User: What is the target, and where does the antibody sit on it?

Expert: It is a response regulator from Eubacteriales, possibly just one domain of it. The site is a largely helical patch with adjoining loops, mixing hydrophobic and polar side chains.

User: Here is the target: MNILVIDNDPAELERLTACLQEKGADVKVTAFTDPLLAVKYGYNNPVDVVYAKTDMRGLGGEDVARLLRNIHPDIRIELQDT

And the starting antibody Fv: VH: QVQLVQSGAEVKKPGASVKVSCKASGYTFTSYYMHWVRQAPGQGLEYMGWIDPKDGDSNYAQKFQGRVTMTRDTSISTVYMEVRRLRSDDTAVYYCATGPEYGGVWGQGTLVTVSS VL: DIVMTQSPSSLSASVGDRVTITCRASQNIAIFLHWYQHEPGKAPKLLIYAANLLKGGVTSRFSGSGSGTDFTLTISTLQPEDFATYYCLQSLRNLLTFGGGTKVDIK

In silico complex, binder last:
């Protein structure tokens, strides 16, 4: 299972990454502080689930969701509140 | 402040090689690709390729395959770009740059003149 | 490989004109289209990134629009310092590609 995690705050990103990696050995977590680089990653790699803050600099979580659904129609989107 | 500082101008003869350096500061050097772009006199911007400073992985535009090598030295936050078997049409200003998603910062440019 | 087709290749305009430059990608690049201003003898300057986001410190006379394959740079009121060559750049795929450029000359 390929999980993409996006949060401008590096500390919150690390915390969520660690939490998600505890779910099992078959989980691959890829993390970005920059939502633009995260979307670019998703256009070039498999992504099953994305965890993204709703409010982020430059590109918010709803924009991330919209862009990633264009190429991953079955993607699960988990928007996180502040 | 993100800054890219390149080595000075070079004059070369056809058949020689040139190696241009690009020293980065103001960000985590290994976190982002470094791109190289050139512009020959009277021409548009021409993309050459990228290097990942983290592991040295690189990819070159087809025109430059086999003639260009990019390397890095992480201890001094520096990328190198080498063009071998120079021709007169390699005369150009060579730029290093961060990607547009990460600041879009360019070095000052390095003029390489190839003349017989 | 993604081909970027930029038009027009050149144009002449007067100070105060509204200028529109277009860029077309050969395949869907989402929002990964960027606009640069370039004067000979200087490094290129990023104006707009991710299709429509204004780079900090760039005058709001510049705006960008589009998504997917068709993109536009607009200069709302041309100023003397805006006479330059403008390039689009795609960054979605592994190797980046520039458009051919649009030279904006004084009329």
């Amino acid at each position: 299972m390929n999980i993409l995690v996006i949060d401008n705050d590096p500390a919150e990103l690390e915390r969520l990454t660690a939490c998600l990696q505890e779910k099992g050995a078959d989980v691959k977590v890829t993390a970005f502080t920059d939502p633009l680089l995260a979307v670019k990653y998703g256009y070039n790699n498999p992504v099953d689930v994305v965890y993204a803050k709703t409010d982020m600099r430059g590109l918010g979580g709803e924009d991330v969701a919209r862009l990633l659904r264009n190429i991953h129609p079955d993607i699960r989107i988990e928007l996180q509140d502040t | 402040q993100v800054q890219l500082v390149q080595s000075g101008a070079e004059v070369k003869k056809p058949g020689a090689s040139v190696k241009v350096s690009c020293k980065a500061s103001g960000y985590t050097f290994t976190s982002y690709y470094m791109h190289w772009v050139r512009q020959a006199p009277g021409q548009g911007l021409e993309y050459m390729g990228w290097i990942d400073p983290k592991d040295g992985d690189s990819n070159y535009a087809q025109k430059f395959q086999g003639r260009v090598t990019m390397t890095r030295d992480t201890s001094i936050s520096t990328v190198y770009m080498e063009v071998r078997r120079l021709r007169s049409d390699d005369t150009a200003v060579y730029y290093c740059a961060t990607g547009p998603e990460y600041g879009g910062v360019w070095g000052q440019g390095t003029l390489v003149t190839v003349s017989s | 490989d993604i081909v970027m087709t930029q038009s027009p290749s050149s144009l002449s305009a007067s100070v105060g004109d509204r200028v529109t430059i277009t860029c077309r990608a050969s395949q869907n690049i989402a929002i990964f289209l960027h606009w640069y201003q370039h004067e000979p003898g200087k490094a290129p300057k990023l104006l707009i990134y991710a299709a429509n986001l204004l780079k900090g410190g760039v005058t709001s006379r510049f705006s960008g629009s589009g998504s997917g394959t068709d993109f536009t740079l607009t200069i709302s009121t041309l100023q003397p310092e805006d006479f330059a060559t403008y390039y689009c750049l795609q960054s979605l795929r592994n190797l980046l590609t520039f458009g051919g450029g649009t030279k904006v000359d004084i009329k």

What holds them together?

Expert: Structures and binding effects here are all computed, not measured, so they may be mistaken. Numbering is sequential along each chain. Antibody residues are marked heavy or light, and the others are the target's.

Light Phe32 lies against Leu36, Val39 and Lys40, with light Tyr49 and Ala50 also meeting Leu36. Light Ala30 touches Tyr43, light Ile31 covers Leu59 and Leu67, and light Leu53 rests on Gly58. In light CDR3, the Ser91 backbone hydrogen-bonds to Lys40, while light Leu92 and Arg93 engage Tyr43 and Asn44. Heavy Glu101 touches Leu37 and forms a salt bridge with Lys40. Each candidate is compared with the template, the best design so far.

User: What affinity change is expected from light Tyr49 to Phe with light Ser91 to Gln?

Expert: A large decrease. Light Tyr49 contacts Leu36 and light Ser91 bonds to Lys40 in the template, but this candidate cannot be placed reliably. The longer glutamine may crowd the interface, though the missing tyrosine hydroxyl could also matter.

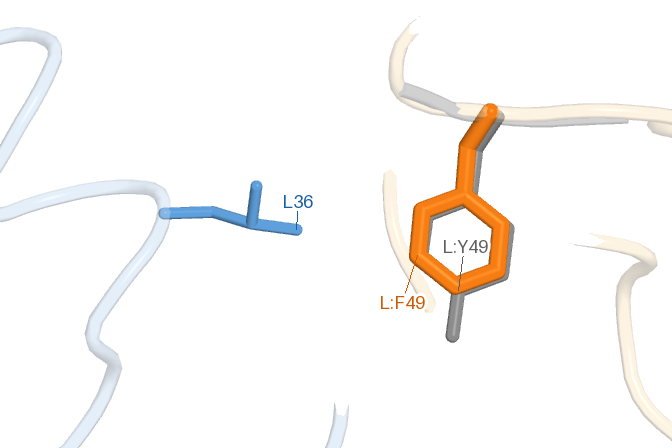
Light Tyr49 to Phe near target Leu36, overlaid on the template's pose, with the old side chain gray, the new orange and the target blue. In every panel, a dashed line is a polar contact in that particular model; the discussion ignores those that don't recur across predictions.

User: Do heavy Gly99 to Asp and heavy Tyr102 to Asn hurt binding?

Expert: No, predicted binding is essentially unchanged. Neither CDR3 position holds a lasting contact with the target before or after, and the template stays.

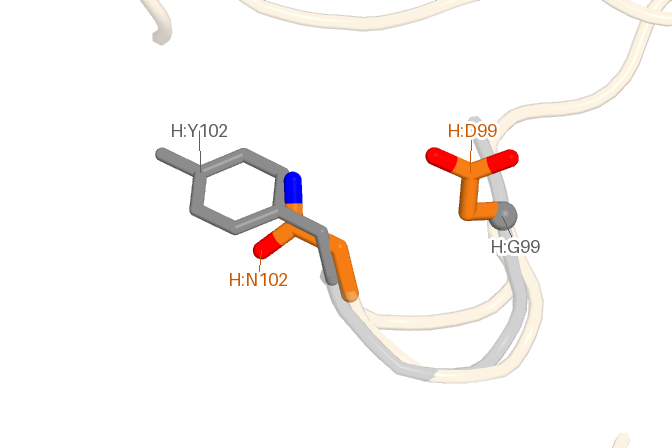
Heavy Gly99 to Asp and Tyr102 to Asn, with no target residue near enough to draw.

User: Do light Ala30 to Gln, Phe32 to Asn and Tyr49 to Leu make a poorer binder?

Expert: Yes, a far poorer one is predicted, with no dependable pose. The original residues cover Tyr43, Leu36, Val39 and Lys40. Swapping the ring of light Phe32 for a small amide plausibly removes hydrophobic packing, but all three mutations are suspects.

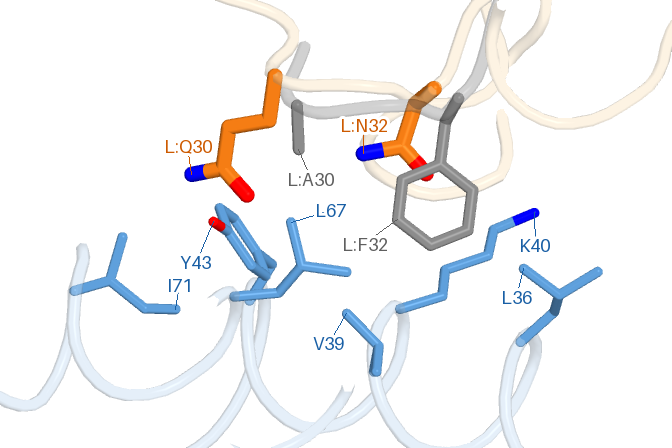
Light Phe32 to Asn and Ala30 to Gln, overlaid on the template's pose near target Leu36, Val39, Lys40 and Tyr43.

User: How should affinity change with heavy Asp52 to Asn, Pro100 to Tyr and Glu101 to Asp?

Expert: It is predicted to drop sharply, and the placement becomes uncertain. Of these residues, only heavy Glu101 engages the target, at Leu37 and Lys40. Aspartate keeps the charge with less reach, while replacing proline might reshape the loop.

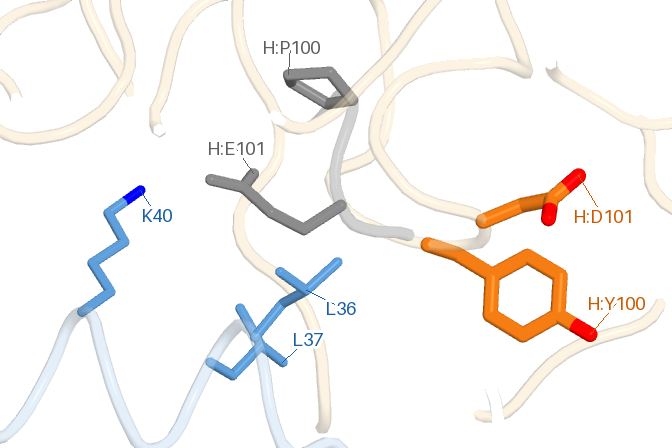
Heavy Glu101 to Asp and Pro100 to Tyr, overlaid on the template's pose near target Leu36, Leu37 and Lys40.

User: Is binding hurt by heavy Tyr33 to Asp, heavy Gly99 to Asp and light Ala30 to Ser?

Expert: No, they are predicted to help, and this becomes the template. Light Ser30 stays against Tyr43 and adds a hydrogen bond that alanine's side chain cannot make. Heavy Asp99 now reaches Leu37, while heavy position 33 remains out of contact. These gains may outweigh light Ile31 leaving Leu59 and light Phe32 leaving Leu36.

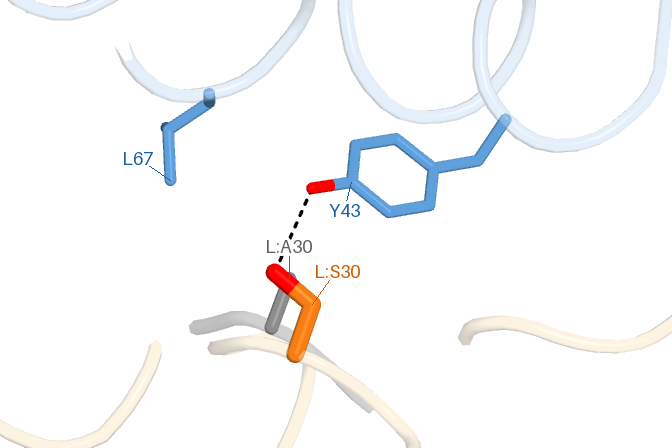
Light Ala30 to Ser beside target Tyr43 and Leu67.

User: Is the candidate with heavy Asp99 to Ser, light Ser91 to Asn and light Arg93 to Thr a poorer binder?

Expert: Yes, by prediction. Light Asn91 keeps the backbone bond to Lys40, but light Thr93 loses arginine's hydrogen bonds to Asn44 and the Tyr43 backbone, probably for lack of reach. Heavy Ser99 and Tyr32 also lose Leu37, although heavy Tyr102 picks it up.

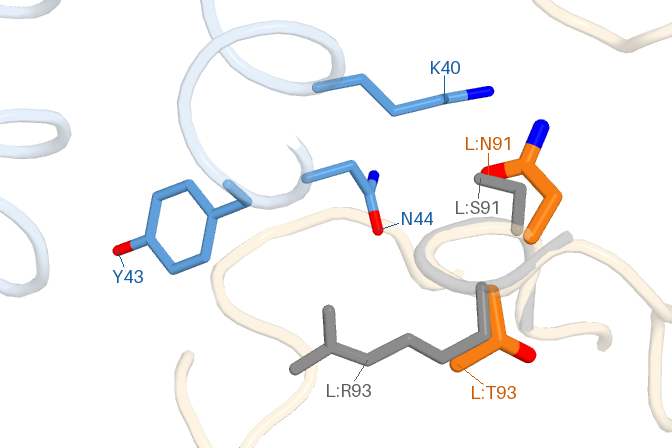
Light Ser91 to Asn and Arg93 to Thr near target Lys40, Tyr43 and Asn44.

User: What is the expected affinity change for heavy Glu101 to Tyr, light Ser30 to Ala and light Arg93 to Pro?

Expert: A steep decrease, with no trustworthy pose. The mutations remove the groups behind the Lys40 salt bridge and side-chain hydrogen bonds to Tyr43 and Asn44. Proline may also distort light CDR3.

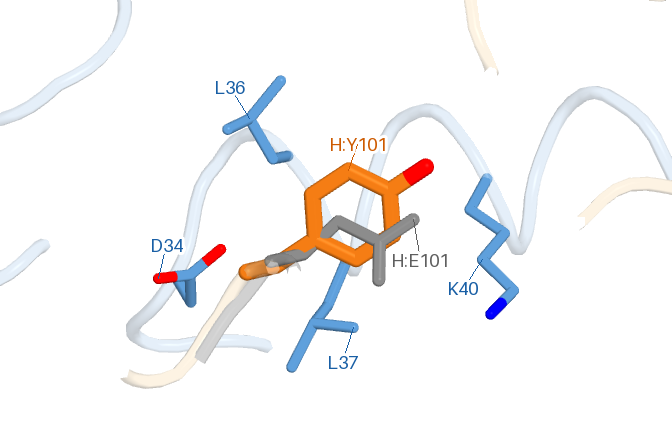
Heavy Glu101 to Tyr, overlaid on the template's pose near target Asp34, Leu36, Leu37 and Lys40.

User: Do heavy Pro100 to Tyr, heavy Tyr102 to Phe and light Arg93 to Gln hurt?

Expert: Yes, they hurt predicted binding. Light Gln93 merely brushes Lys40, giving up the bonds to Tyr43 and Asn44. Heavy Tyr100 makes no contact, and heavy Glu101 loses its packing and salt bridge. Heavy Phe102 settles closer to Asp34 and heavy Tyr32 bonds to Thr33, apparently without compensating.

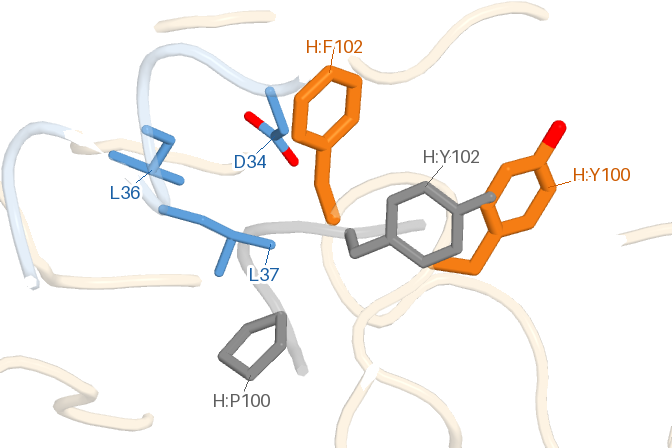
Heavy Tyr102 to Phe and Pro100 to Tyr near target Asp34, Leu36 and Leu37.

User: Do heavy Pro100 to Ala and Tyr102 to Asn give a poorer binder?

Expert: No, a better one is predicted, and it becomes the template. Heavy position 100 stays out of contact and heavy Asn102 only grazes Asp34, so the benefit looks indirect. Heavy Tyr32 gains a hydrogen bond to Thr33, and light Ile31 gains Leu36 and Leu59. Heavy Glu101 again loses its packing and salt bridge, which therefore seem dispensable here.

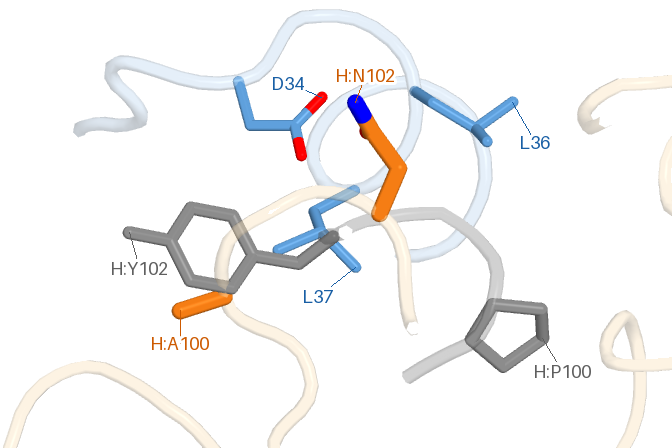
Heavy Tyr102 to Asn and Pro100 to Ala near target Asp34, Leu36 and Leu37.

User: What do heavy Asn102 to Gln, light Tyr49 to Asp and light Leu53 to Ala do to affinity?

Expert: A large decrease is expected. Light Leu53 covers Gly58 and Leu59, and alanine reaches neither. Light Asp49 puts a charge beside hydrophobic Leu36, likely a poor match. Heavy position 102 keeps its faint contact with Asp34.

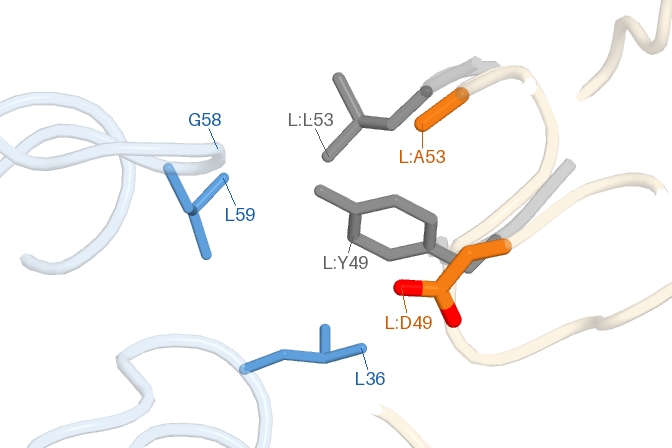
Light Leu53 to Ala and Tyr49 to Asp near target Leu36, Gly58 and Leu59.

User: Do heavy Asp99 to Glu, light Asn94 to Asp and light Leu95 to Pro hurt binding?

Expert: No, the prediction improves, making this the template. Heavy Glu99 rests against Leu37 as aspartate does, and neither light position engages the target before or after, so the contacts don't explain the gain. Proline might steady light CDR3, or added negative charge might complement Lys40.

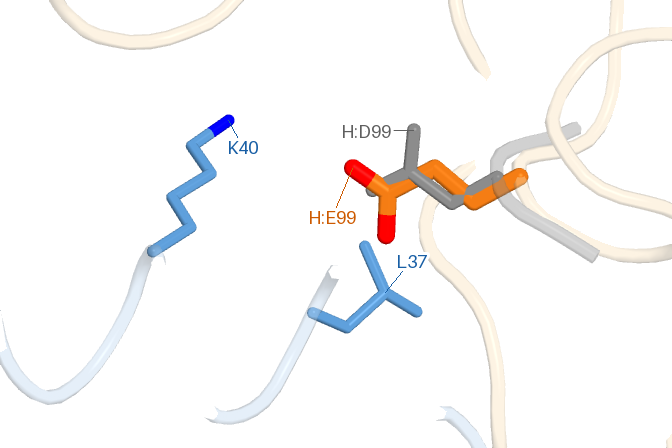
Heavy Asp99 to Glu near target Leu37 and Lys40.

User: Is it a poorer binder with heavy Asn102 to Gln, light Tyr49 to Glu and light Leu53 to Asp?

Expert: Yes, much poorer in the prediction. Light Glu49 presses closer to Leu36 but brings its charge near Asp34, where repulsion is likely. Light Asp53 loses Leu59 and hardly meets Gly58. Heavy Gln102 only skims Asp34 and Arg57.

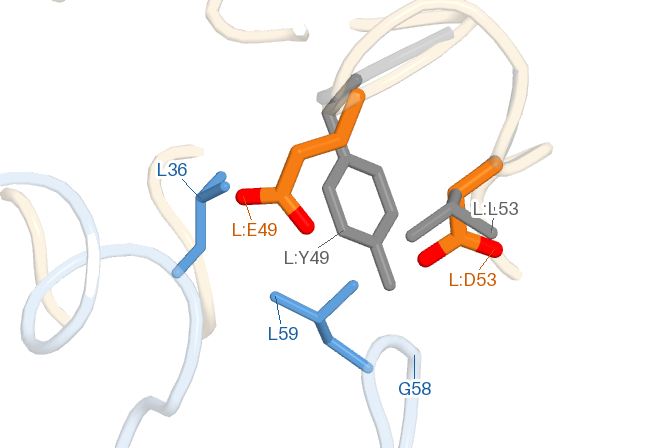
Light Tyr49 to Glu and Leu53 to Asp near target Leu36, Gly58 and Leu59.

User: What affinity change is expected for light Ser30 to Asn, Leu53 to Gly and Leu96 to Ile?

Expert: A large decrease. Light Asn30 hydrogen-bonds to Tyr43, where the template's serine now only packs. However, light Gly53 abandons Gly58 and Leu59, light Ile31 loses Leu36 and Leu59, and light Ile96 drops a faint Lys40 contact. The lost packing probably outweighs the bond.

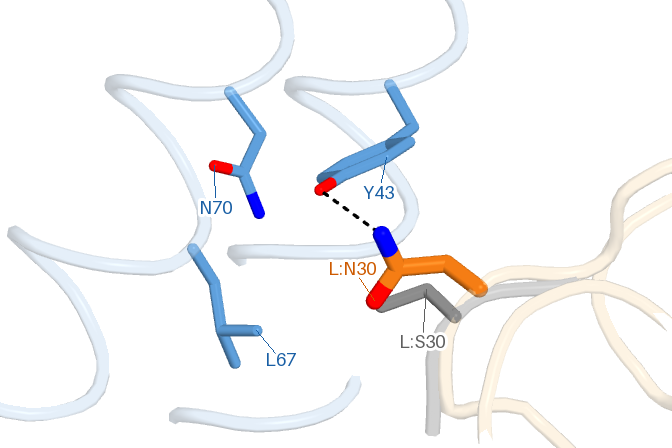
Light Ser30 to Asn near target Tyr43, Leu67 and Asn70.

User: Does binding suffer with light Ser30 to Gly, Ser91 to Asp and Arg93 to Leu?

Expert: Yes, predicted binding suffers badly. Light Asp91 keeps its backbone bond, and both it and heavy Glu99 form salt bridges with Lys40. Yet light Leu93 cannot make arginine's hydrogen bonds, light Gly30 scarcely meets Tyr43, and light Ile31 and Leu53 slip off Leu59. Charge pairing apparently cannot cover those losses.

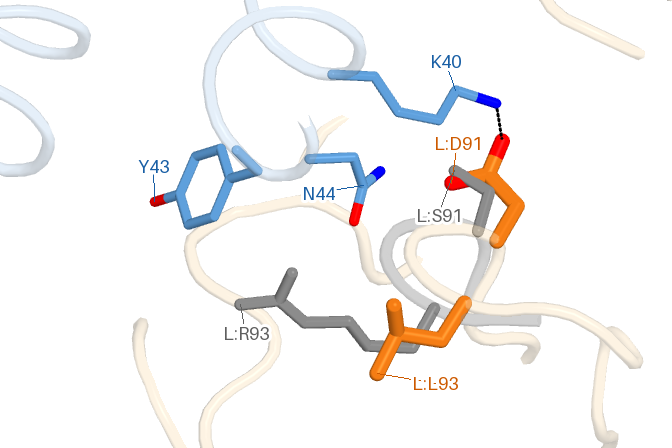
Light Ser91 to Asp and Arg93 to Leu near target Lys40, Tyr43 and Asn44.

User: Do light Ser30 to Trp, Ile31 to Pro and Arg93 to Ile make a poorer binder?

Expert: Yes, a far poorer predicted binder. Light Trp30 meets Asp63 instead of Tyr43, perhaps because of its bulk. Light Pro31 keeps Leu59 but loses Leu36 and Leu67. Light Ile93 leans on Tyr43 without arginine's hydrogen bonds, and heavy Tyr32 releases Thr33.

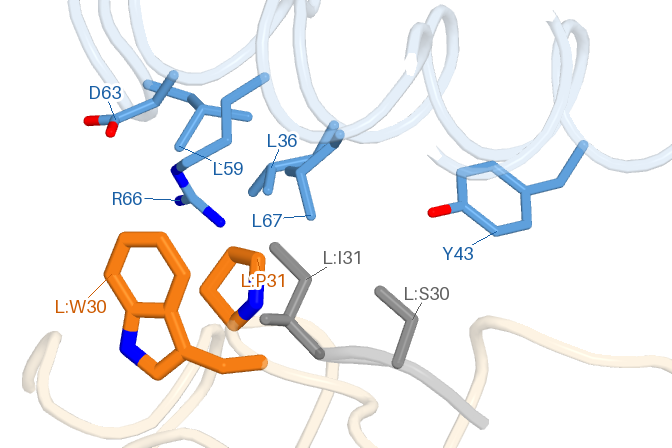
Light Ile31 to Pro and Ser30 to Trp near target Leu36, Tyr43, Leu59, Asp63 and Leu67.

User: How is affinity expected to respond to light Ser30 to Thr and Leu53 to Tyr?

Expert: With a large decrease. Light Thr30 still touches Tyr43, light Tyr53 adds a bond to the Gly58 backbone, and heavy Glu99 pairs with Lys40. But light position 53 loses Leu59, and light Ile31 loses Leu36 and Leu59. Again, polar gains seem a poor trade for covering these leucines.

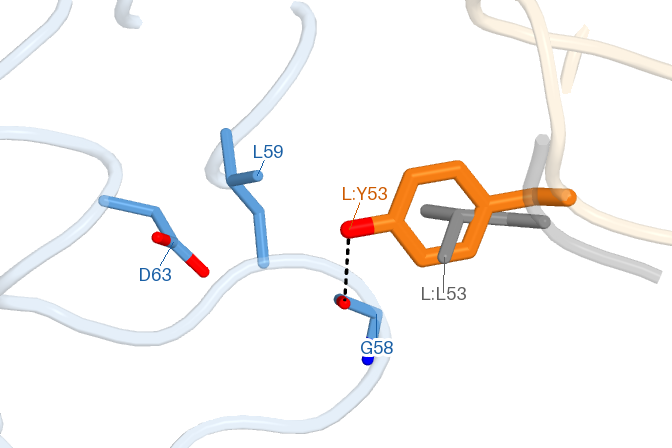
Light Leu53 to Tyr near target Gly58, Leu59 and Asp63.

User: Do light Tyr49 to Thr, Ser91 to Asp and Arg93 to Leu hurt binding?

Expert: Yes, severely, according to the prediction. Light Thr49 retains only a glancing contact with Leu36, and light Asp91 keeps the backbone bond without a salt bridge. Light Leu93 leaves Tyr43 and Asn44 altogether, a likely cost despite light Phe32 gaining Tyr43.

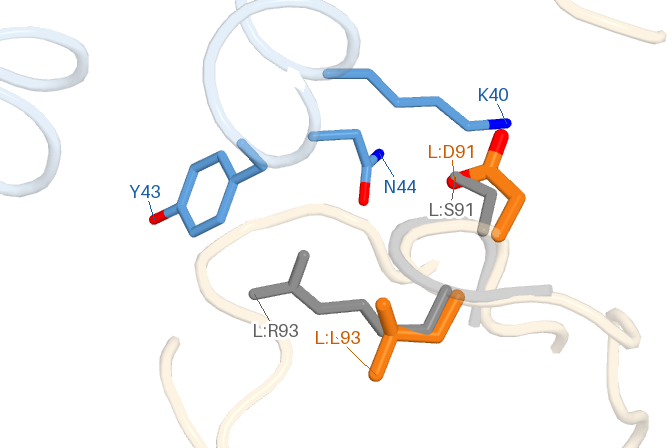
Light Ser91 to Asp and Arg93 to Leu beside target Lys40, Tyr43 and Asn44.

User: Is the candidate with heavy Met34 to Val, light Ser91 to Asp and light Arg93 to Leu a poorer binder?

Expert: Yes, it is predicted to be poorer. Heavy position 34 makes no contact either way. Light Asp91 keeps its backbone bond and heavy Glu99 pairs with Lys40, but the hydrogen bonds of light Arg93 disappear and light Ser30 leaves Tyr43. The loss is milder than in the other candidates sharing this light-chain pair, hinting that their mutations at light 30 and 49 add harm.

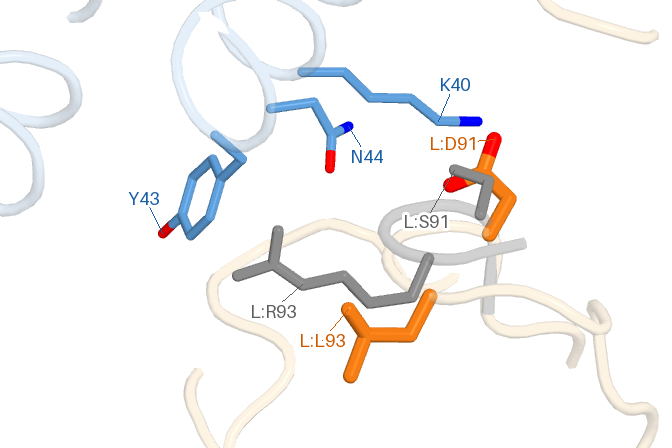
Light Ser91 to Asp and Arg93 to Leu with target Lys40, Tyr43 and Asn44.

User: Which design comes out best overall?

Expert: The template formed by the eleventh candidate: VH: QVQLVQSGAEVKKPGASVKVSCKASGYTFTSYDMHWVRQAPGQGLEYMGWIDPKDGDSNYAQKFQGRVTMTRDTSISTVYMEVRRLRSDDTAVYYCATEAENGGVWGQGTLVTVSS VL: DIVMTQSPSSLSASVGDRVTITCRASQNISIFLHWYQHEPGKAPKLLIYAANLLKGGVTSRFSGSGSGTDFTLTISTLQPEDFATYYCLQSLRDPLTFGGGTKVDIK

It carries heavy Tyr33 to Asp, Gly99 to Glu, Pro100 to Ala and Tyr102 to Asn, plus light Ala30 to Ser, Asn94 to Asp and Leu95 to Pro. It is predicted to bind far better than the start, with a confidently modelled interface.

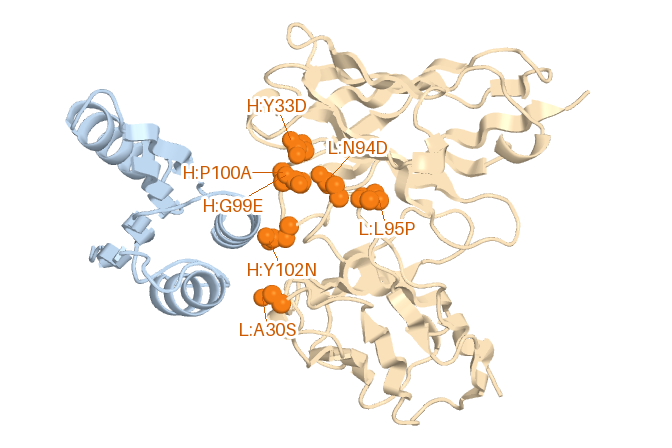
The final complex, target pale blue and antibody pale orange, with side chains that differ from the start as orange spheres.

User: So what does this target want from a binder?

Expert: The predictions favor hydrophobic cover over Leu36, Val39, Leu59 and Leu67, supplied by light Ile31, Phe32, Ala50 and Leu53. Around Tyr43 they favor a small serine at light 30, leucine at light 92, and a long hydrogen-bond donor, arginine, at light 93. The backbones of light Ser91 and Leu92 secure Lys40 and Asn44. On the heavy side, Tyr32 bonds to Thr33 and joins the acidic Glu99 against Leu37, with small residues at heavy 100 and 102.

They disfavor replacing light Tyr49, Ser91, Leu53 or Arg93, putting acids near Asp34 and Leu36, and trading leucine packing or light Arg93's hydrogen bonds for salt bridges with Lys40. Since every candidate combines mutations, these preferences are inferred from recurring patterns, and no single mutation's effect is isolated.